Interviewer: What is the target?

Designer: It is the SUKH-4 immunity protein of a toxin-antitoxin system from Pseudonocardiaceae, possibly just one domain of it.

Interviewer: The target sequence is MTRYTEHQVAVIDNPAARATLTSTGLPDTDAVSFRAAPTITAWDRDPDYAVLGFWNLDEIPVVVHRAEGSVFTAPPWSDEMDPLNASVAAFADSLAAVEGAKPLSKARYGTNANAGDQVHALLRAIDAETLADPYSFWQAVVDDIKSGVYV

The starting binder, an 87-residue minibinder, is MSPKSRASSNLGGEMGRLIKEILLILYDESDENIEEKKARVRELFDEAVEKYPRMNRREFLAWLRERAKTEKMKAFLDQMIAELDAQ

A model of the two together, with the target as the first chain:
Amino acid sequence: MTRYTEHQVAVIDNPAARATLTSTGLPDTDAVSFRAAPTITAWDRDPDYAVLGFWNLDEIPVVVHRAEGSVFTAPPWSDEMDPLNASVAAFADSLAAVEGAKPLSKARYGTNANAGDQVHALLRAIDAETLADPYSFWQAVVDDIKSGVYV
Amino acid sequence: MSPKSRASSNLGGEMGRLIKEILLILYDESDENIEEKKARVRELFDEAVEKYPRMNRREFLAWLRERAKTEKMKAFLDQMIAELDAQ
């Protein structure tokens, strides 16, 4: 869990995003390999966005629109950003939901299909729009849980 | 801003695992077992393409190429890019 001071999030204009970052913070998660940034800074590629952290060996930024508070994955091999969550709160809650669903074992859930269904329900309750795209990040996490391959 | 749906850029689940496994091979500074490494990189890349067909394959390979630590692996990734360009 990385919590921030008001100074560390000064680059964020959106009040709800600042409130989430200073109160709840961002969890580091093993389940999806997220590492929270130690300080929130403007993103080099587009300073309308700030870096919240990274996926996958710190190679892939997760960014937030400073004014609007919407969250994106920014694959470095693409000029486009992928929508991730409607808000920092939804992103933080989604990370926590998947981490809290561990262990993703048959002892806990009976089947991989049931484990995926339960995580899907949690994620949809947090941010239904991100689950509407069958290829979104969170939908793919659900699909991988159901197939028995999980992060 | 009007964000575009990018259904093929899933990085958290199996795509994330595939990327990590590829990167660990590419970060190896040794060419020991280079033919096995090439075969494994191709296998993982093909698996990533199959699972996420909307991924920009050429830009992904170019990104991987920049991370490879040896000239033999860079040349192999250049060959894979050339194969895409020939399709």
């Amino acid at each position: 869990m990385t919590r921030y001071t008001e100074h560390q999030v000064a680059v964020i204009d959106n009040p709800a995003a600042r409130a989430t970052l200073t109160s709840t913070g961002l969890p580091d998660t093993d389940a999806v390999s997220f590492r929270a940034a130690p300080t929130i800074t403007a993103w080099d590629r587009d300073p309308d966005y700030a870096v919240l952290g990274f996926w996958n060996l710190d190679e892939i930024p997760v960014v937030v629109h400073r004014a609007e508070g919407s969250v994106f994955t920014a694959p470095p091999w693409s000029d486009e950003m992928d929508p991730l969550n409607a808000s920092v709160a939804a992103f933080a809650d989604s990370l926590a939901a998947v981490e809290g669903a561990k262990p993703l074992s048959k002892a806990r859930y009976g089947t991989n299909a049931n484990a995926g269904d339960q995580v899907h329900a949690l994620l949809r309750a947090i941010d239904a729009e991100t689950l509407a795209d069958p290829y979104s990040f969170w939908q793919a996490v659900v699909d991988d849980i159901k197939s028995g391959v999980y992060v | 801003m009007s964000p575009k749906s990018r259904a093929s850029s899933n990085l958290g689940g199996e795509m994330g695992r595939l990327i990590k496994e590829i990167l660990l091979i590419l970060y190896d500074e040794s060419d020991e077992n280079i033919e096995e490494k090439k075969a494994r990189v191709r296998e993982l890349f093909d698996e990533a393409v199959e699972k996420y067909p909307r991924m920009n394959r050429r830009e992904f390979l170019a990104w991987l190429r920049e991370r490879a630590k040896t000239e033999k692996m860079k040349a192999f990734l250049d060959q894979m890019i050339a194969e895409l360009d020939a399709q």

Where do they meet?

Designer: The site includes the target's nonpolar L57, I60, P75, W77 and F137, along with acidic E59, D82 and D144. Binder L11, in the N-terminal loop, lies against target I60, W77 and F137, while the binder's first and third helices gather around W77 and reach target E59. All structures and outcomes here are computational predictions, not measurements.

Interviewer: The first round is G12F/R17Q. What happens?

Designer: Predicted binding is reduced. Binder G12, in the loop, only grazes target V32, F137 and V141, and R17, in helix 1, grazes V149. The variant has no reliable pose. A phenyl ring may not fit where glycine sits, but the two mutations cannot be separated. The starting design remains the template, the best so far, on which each round builds.

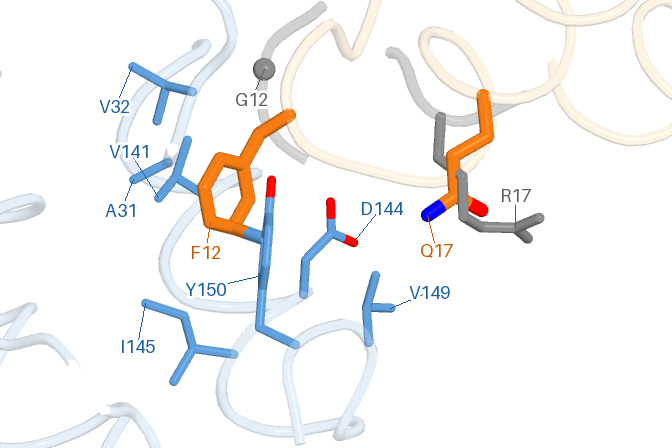
G12F/R17Q near target V32, V141, D144 and V149, with old side chains gray, new ones orange and target residues blue. Here and below, any dashes link polar atoms that lie close in one sampled model; only those that persist from model to model count as bonds in the text.

Interviewer: What about A7T, in the same loop?

Designer: Predicted binding is essentially unchanged. Neither alanine nor threonine holds a steady contact with the target, so the added hydroxyl seems to find no partner. The template stays.

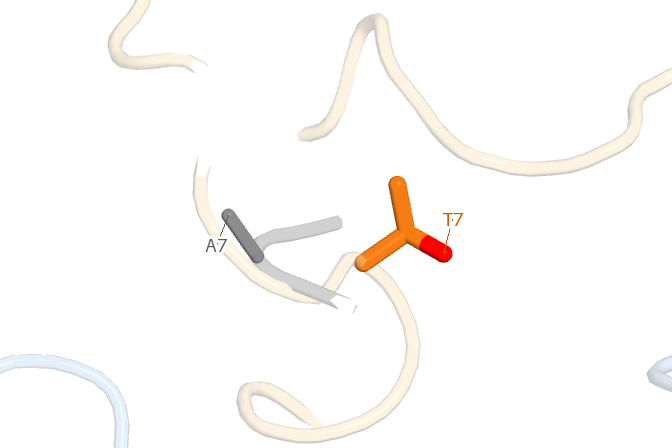
A7T, with the old binder overlaid on the new pose and no target residue near enough to draw.

Interviewer: And S8N/K20S?

Designer: That pair is predicted to strengthen binding. Binder S8 has no lasting contact, whereas the longer N8 hydrogen-bonds to target S78. In helix 1, serine at 20 trades lysine's hydrogen bond with target S33 for one with N56, still resting against L57. Binder R54 also settles against target Y135. Either mutation could be responsible, and both enter the template.

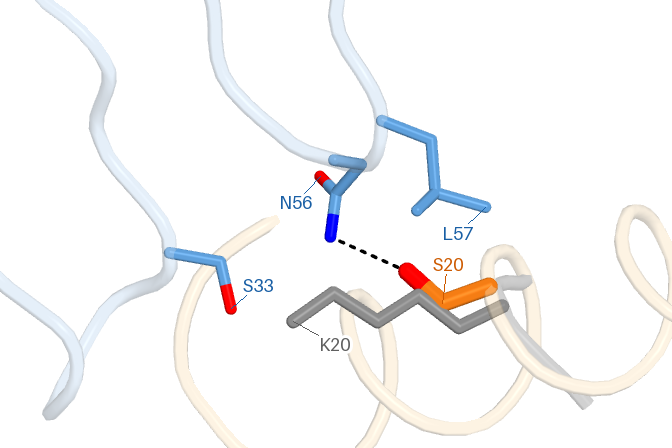
K20S beside target S33, N56 and L57.

Interviewer: What does R6E/G13R do?

Designer: Predicted binding is greatly reduced. In the template's loop, R6 lies against target P83, and the G13 backbone hydrogen-bonds to target Y150. The variant cannot be placed with confidence. Glutamate may be repelled by target D82, or arginine may crowd a close backbone approach. Neither is kept.

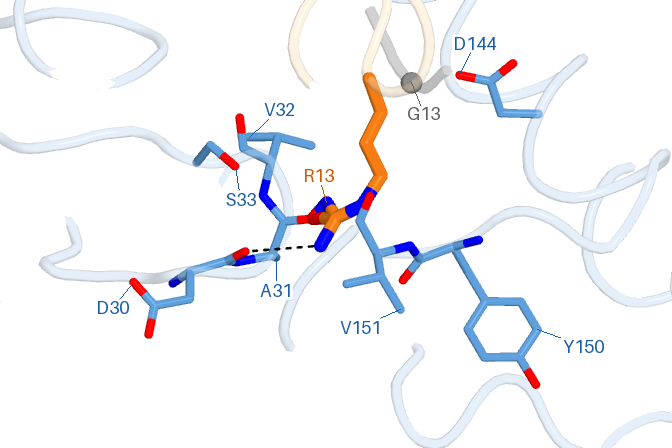
G13R among target V32, S33, D144 and Y150.

Interviewer: Next is L23K/E59N, in helices 1 and 3.

Designer: This is predicted to weaken binding. Binder L23 sits against target L57 and E59, while the binder's own E59 just brushes target W77. Lysine might seem a match for the target's glutamate, but no dependable pose emerges, perhaps because L57 needs a nonpolar neighbor. The template stands.

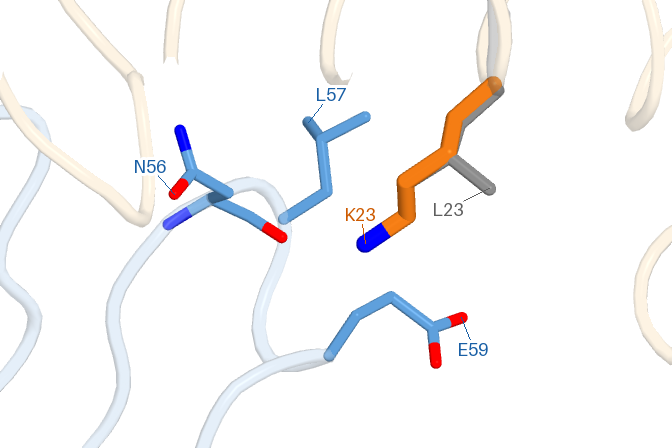
L23K with target N56, L57 and E59, the variant overlaid on the earlier pose.

Interviewer: How does E32A fare?

Designer: It leaves predicted binding about the same. This binder loop position has no steady target contact with either side chain, so the charge appears dispensable. It is not adopted.

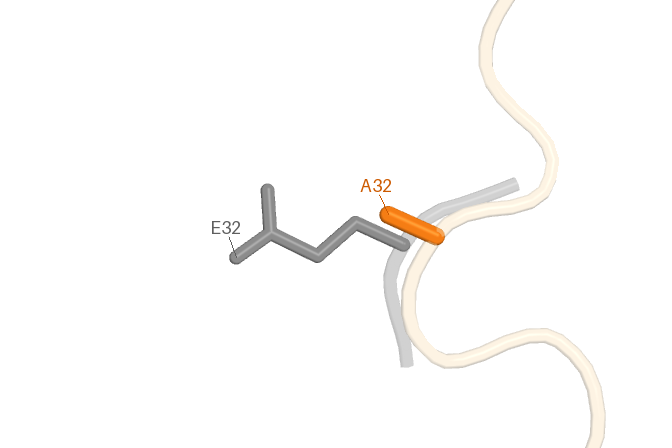
E32A, with no target residue close enough to show.

Interviewer: And R54L?

Designer: Predicted binding is reduced. Binder R54, in a loop, leans on target Y135, and with leucine the pose becomes uncertain. Arginine's long reach and flat, charged tip may suit an aromatic ring better than a short branched chain does. The template keeps R54.

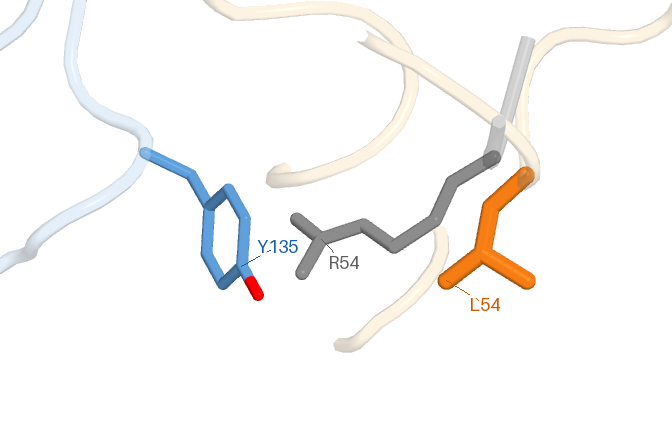
R54L next to target Y135.

Interviewer: What comes of L18K, in helix 1?

Designer: Predicted binding is improved, although neither residue steadily touches the target. Next door, binder R17 gains a salt bridge to target D144 and contact with V149, while G13 loses its backbone bond to Y150. The effect looks indirect: lysine may suit an exposed position or shift the helix. K18 joins the template.

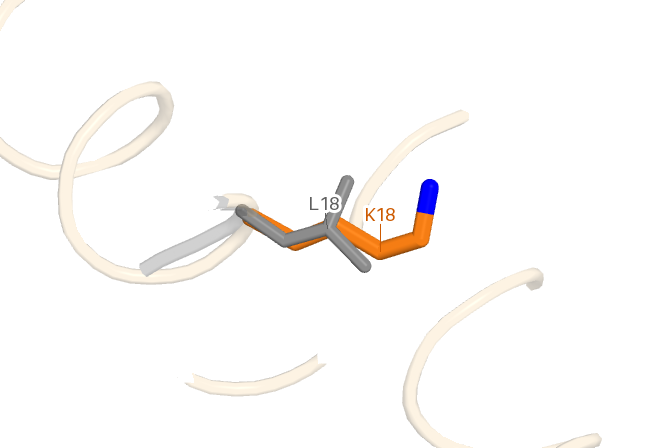
L18K, with no target residue within drawing range.

Interviewer: What about R54L together with A62E?

Designer: The combination is predicted to weaken binding. Binder R54 now only skims target Y135, and leucine loses even that. Position 62, in helix 3, has no stable target contact either way. Binder S9 gains backbone bonds to target D82 and F137, so the contacts explain the decline poorly, though it agrees with R54L alone. The template is retained.

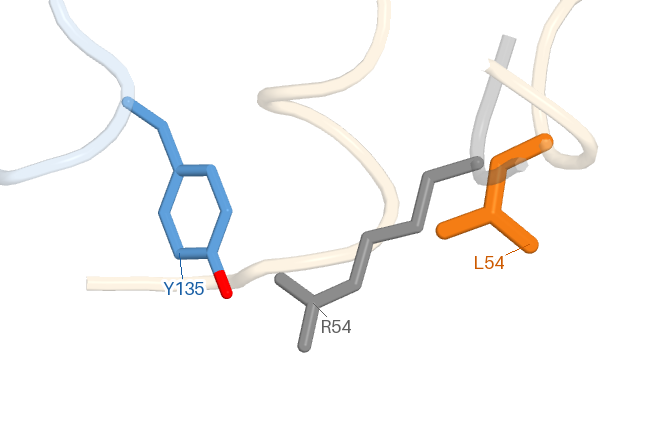
R54L and target Y135.

Interviewer: Then R17L/I19H, both in helix 1?

Designer: Predicted binding is sharply reduced. Binder R17 pairs with target D144 and touches V149, and I19 rests on target W77. No credible pose remains. Leucine cannot form the salt bridge, and histidine's ring may fit badly beside the tryptophan, but their shares are unknown. Both are dropped.

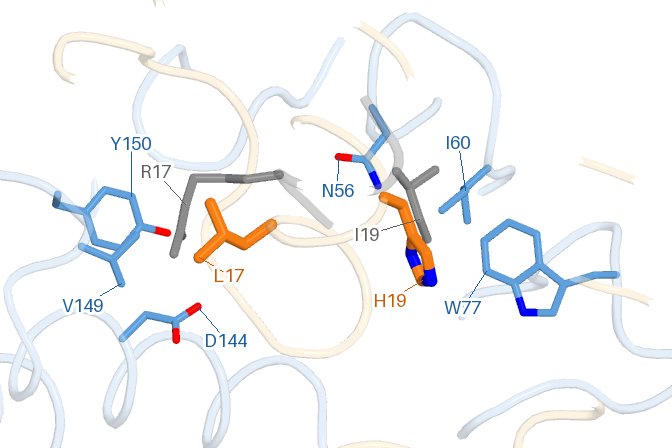
R17L/I19H with target I60, W77, D144 and V149.

Interviewer: What happens with K4R/A7F?

Designer: These are predicted to weaken binding greatly. In the binder's loop, K4 lightly touches target E80, and A7 lightly touches E80 and D82. The variant has no trustworthy placement. Since K4R preserves the charge, a bulky ring among acidic residues is a plausible cause, though it is not isolated. The template holds.

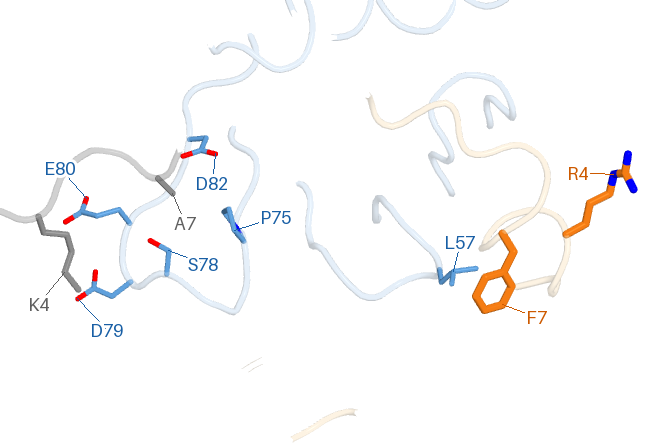
K4R/A7F near target P75, E80 and D82, the variant overlaid on the earlier pose.

Interviewer: And L11K/R67S?

Designer: Predicted binding is much reduced, and the pair is discarded. Binder L11 nestles among target I60, W77 and F137, and R67, in helix 3, forms a salt bridge with target E59. The variant's pose is unresolved. Putting a charge in a nonpolar patch and removing an ion pair could each be costly.

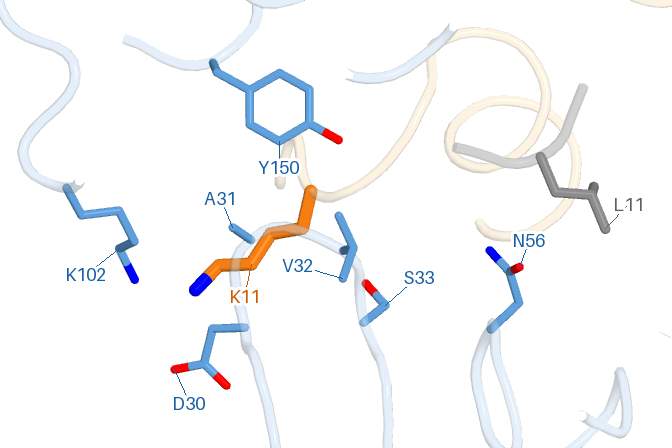
L11K overlaid on the earlier pose, with target V32, S33, N56 and Y150.

Interviewer: How about A7Y/L24R?

Designer: Predicted binding is reduced. Binder Y7 reaches much further than alanine, touching target D82, P83, D133, Y135 and S136 and hydrogen-bonding to the P83 backbone. Binder N8 and S9 gain bonds to target E80 and D82. In helix 1, however, R24 keeps little of leucine's contact with target L57. That loss may outweigh the gains, or tyrosine may strain the loop. The template is unaltered.

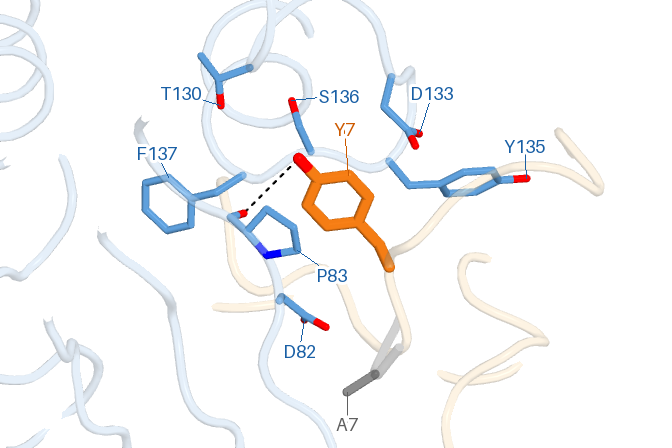
A7Y among target D82, P83, D133 and Y135, with the old binder overlaid on the new pose.

Interviewer: What does S20K/P53L give?

Designer: Predicted binding is improved. Binder position 20 returns to lysine, bonding to target S33 instead of N56. Loop residue P53 has no steady contact, while leucine just reaches target W77. Binder I19 gains contact with target I60 and binder N56 with target S78, though R6 leaves target P83. Replacing proline may let the loop settle, but each residue at 20 has appeared in an improved pair, so credit stays open. This becomes the template.

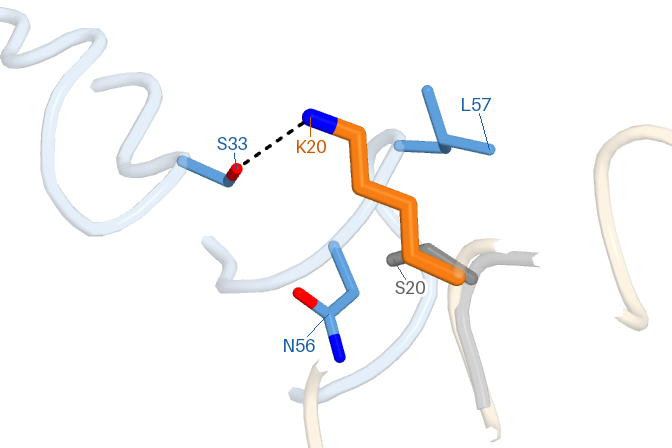
S20K with target S33, N56 and L57.

Interviewer: And R6Q/F60H?

Designer: A large reduction in binding is predicted. Binder R6 now forms a salt bridge with target D82, and F60, in helix 3, lies against target W77. The variant has no convincing pose. Glutamine removes the charge and histidine makes the ring more polar, so either could matter. Neither carries forward.

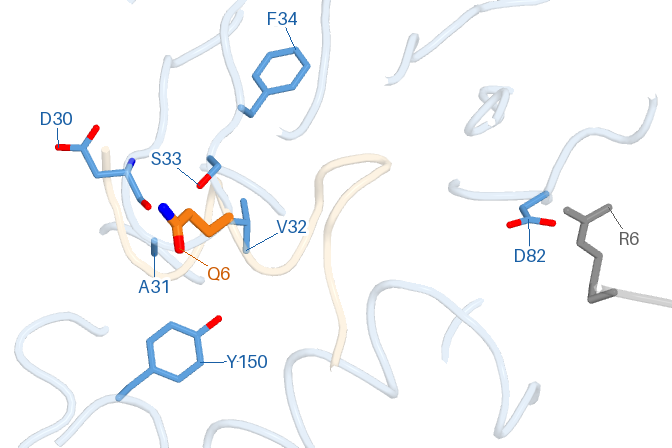
R6Q overlaid on the earlier pose, with target V32, S33, D82 and Y150.

Interviewer: What about G12A by itself?

Designer: It is predicted to weaken binding severely. Binder G12 lies close to target F137, A140, V141, D144 and Y150, whereas alanine only grazes F137. Binder E14 gains a backbone bond to target D144, but brings like charges together. Binder G16, Y27 and N56 lose contacts with target N56, E59 and S78, respectively. Even a methyl seems to disturb the fit, through bulk or backbone shape, which is consistent with the G12F pair. Glycine stays.

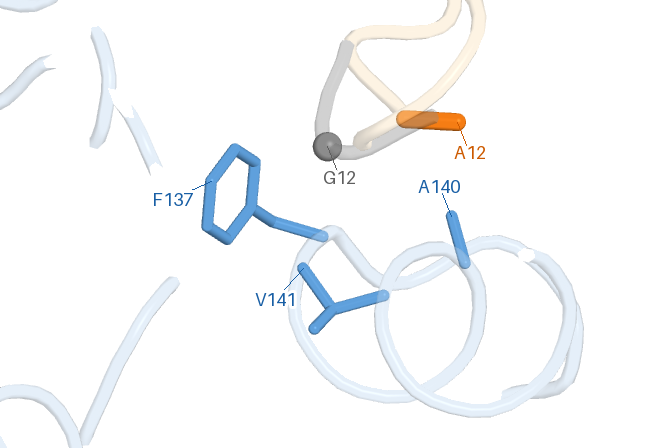
G12A facing target F137, A140 and V141.

Interviewer: Next comes G16S/I19Q, in helix 1.

Designer: Predicted binding is heavily reduced. Binder S16 retains glycine's backbone bond to target N56, and Q19 keeps target W77 but loses I60. Binder L23 also leaves target L57, and binder N56 leaves target S78. Added bulk at 16 or a long polar chain at 19 may displace the helix. The template remains.

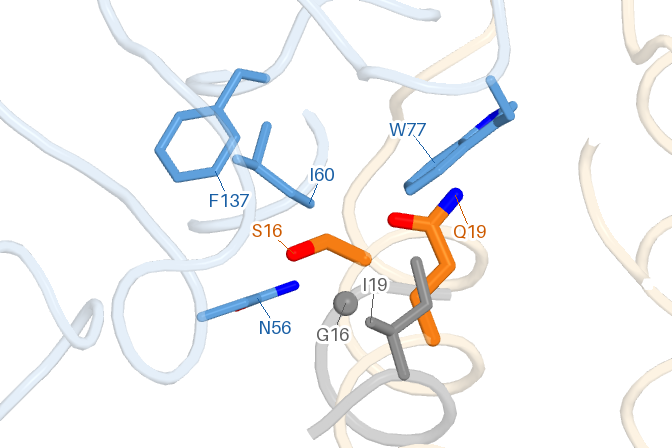
G16S/I19Q with target N56, I60, W77 and F137.

Interviewer: And I19T/A62E?

Designer: This pair is predicted to strengthen binding, and it is kept. Binder T19 stays on target W77 while giving up I60, and E62, like alanine, makes no steady contact. In the binder's loop, R6 regains target P83, and A7 meets P75 and bonds backbone to backbone with M81. Threonine is compact and beta-branched like isoleucine, which may distinguish it from histidine and glutamine. Still, neither mutation appears alone.

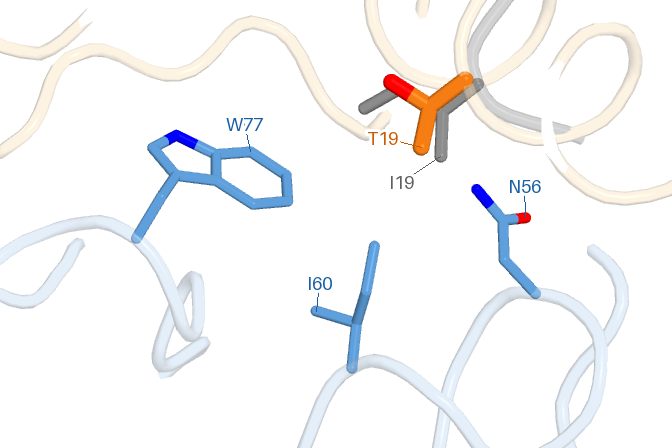
I19T beside target N56, I60 and W77.

Interviewer: Which design is best overall?

Designer: That one, carrying S8N/L18K/I19T/P53L/A62E. Its predicted binding is far better than the starting design's, and its modelled interface is confident.

Its sequence is MSPKSRANSNLGGEMGRKTKEILLILYDESDENIEEKKARVRELFDEAVEKYLRMNRREFLEWLRERAKTEKMKAFLDQMIAELDAQ

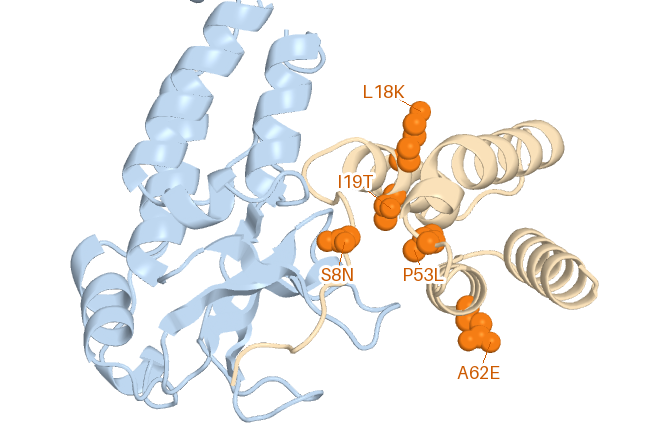
The whole final complex, target pale blue and binder pale orange, with side chains that differ from the start as orange spheres.

Interviewer: So what does this target want from a binder?

Designer: The predictions favor largely nonpolar cover around target W77, supplied by binder L11, M15, L53, F60 and W63, with a compact, branched residue at 19. Binder L24 and Y27 cover target L57. Arginines suit the acidic rim: binder R6 pairs with target D133, R17 with D144 and R67 with E59. Binder residues 7 to 9 hydrogen-bond through their backbone to target M81 and D82.

The clearest preferences, from single mutations, are for binder glycine at 12, arginine over leucine at 54 and lysine over leucine at 18. Paired mutations argue more tentatively against large rings at 7, replacing glycine at 13 or 16, putting charges at 11, 23 or 24, and removing the interface arginines. Extra contacts alone do not guarantee better predicted binding.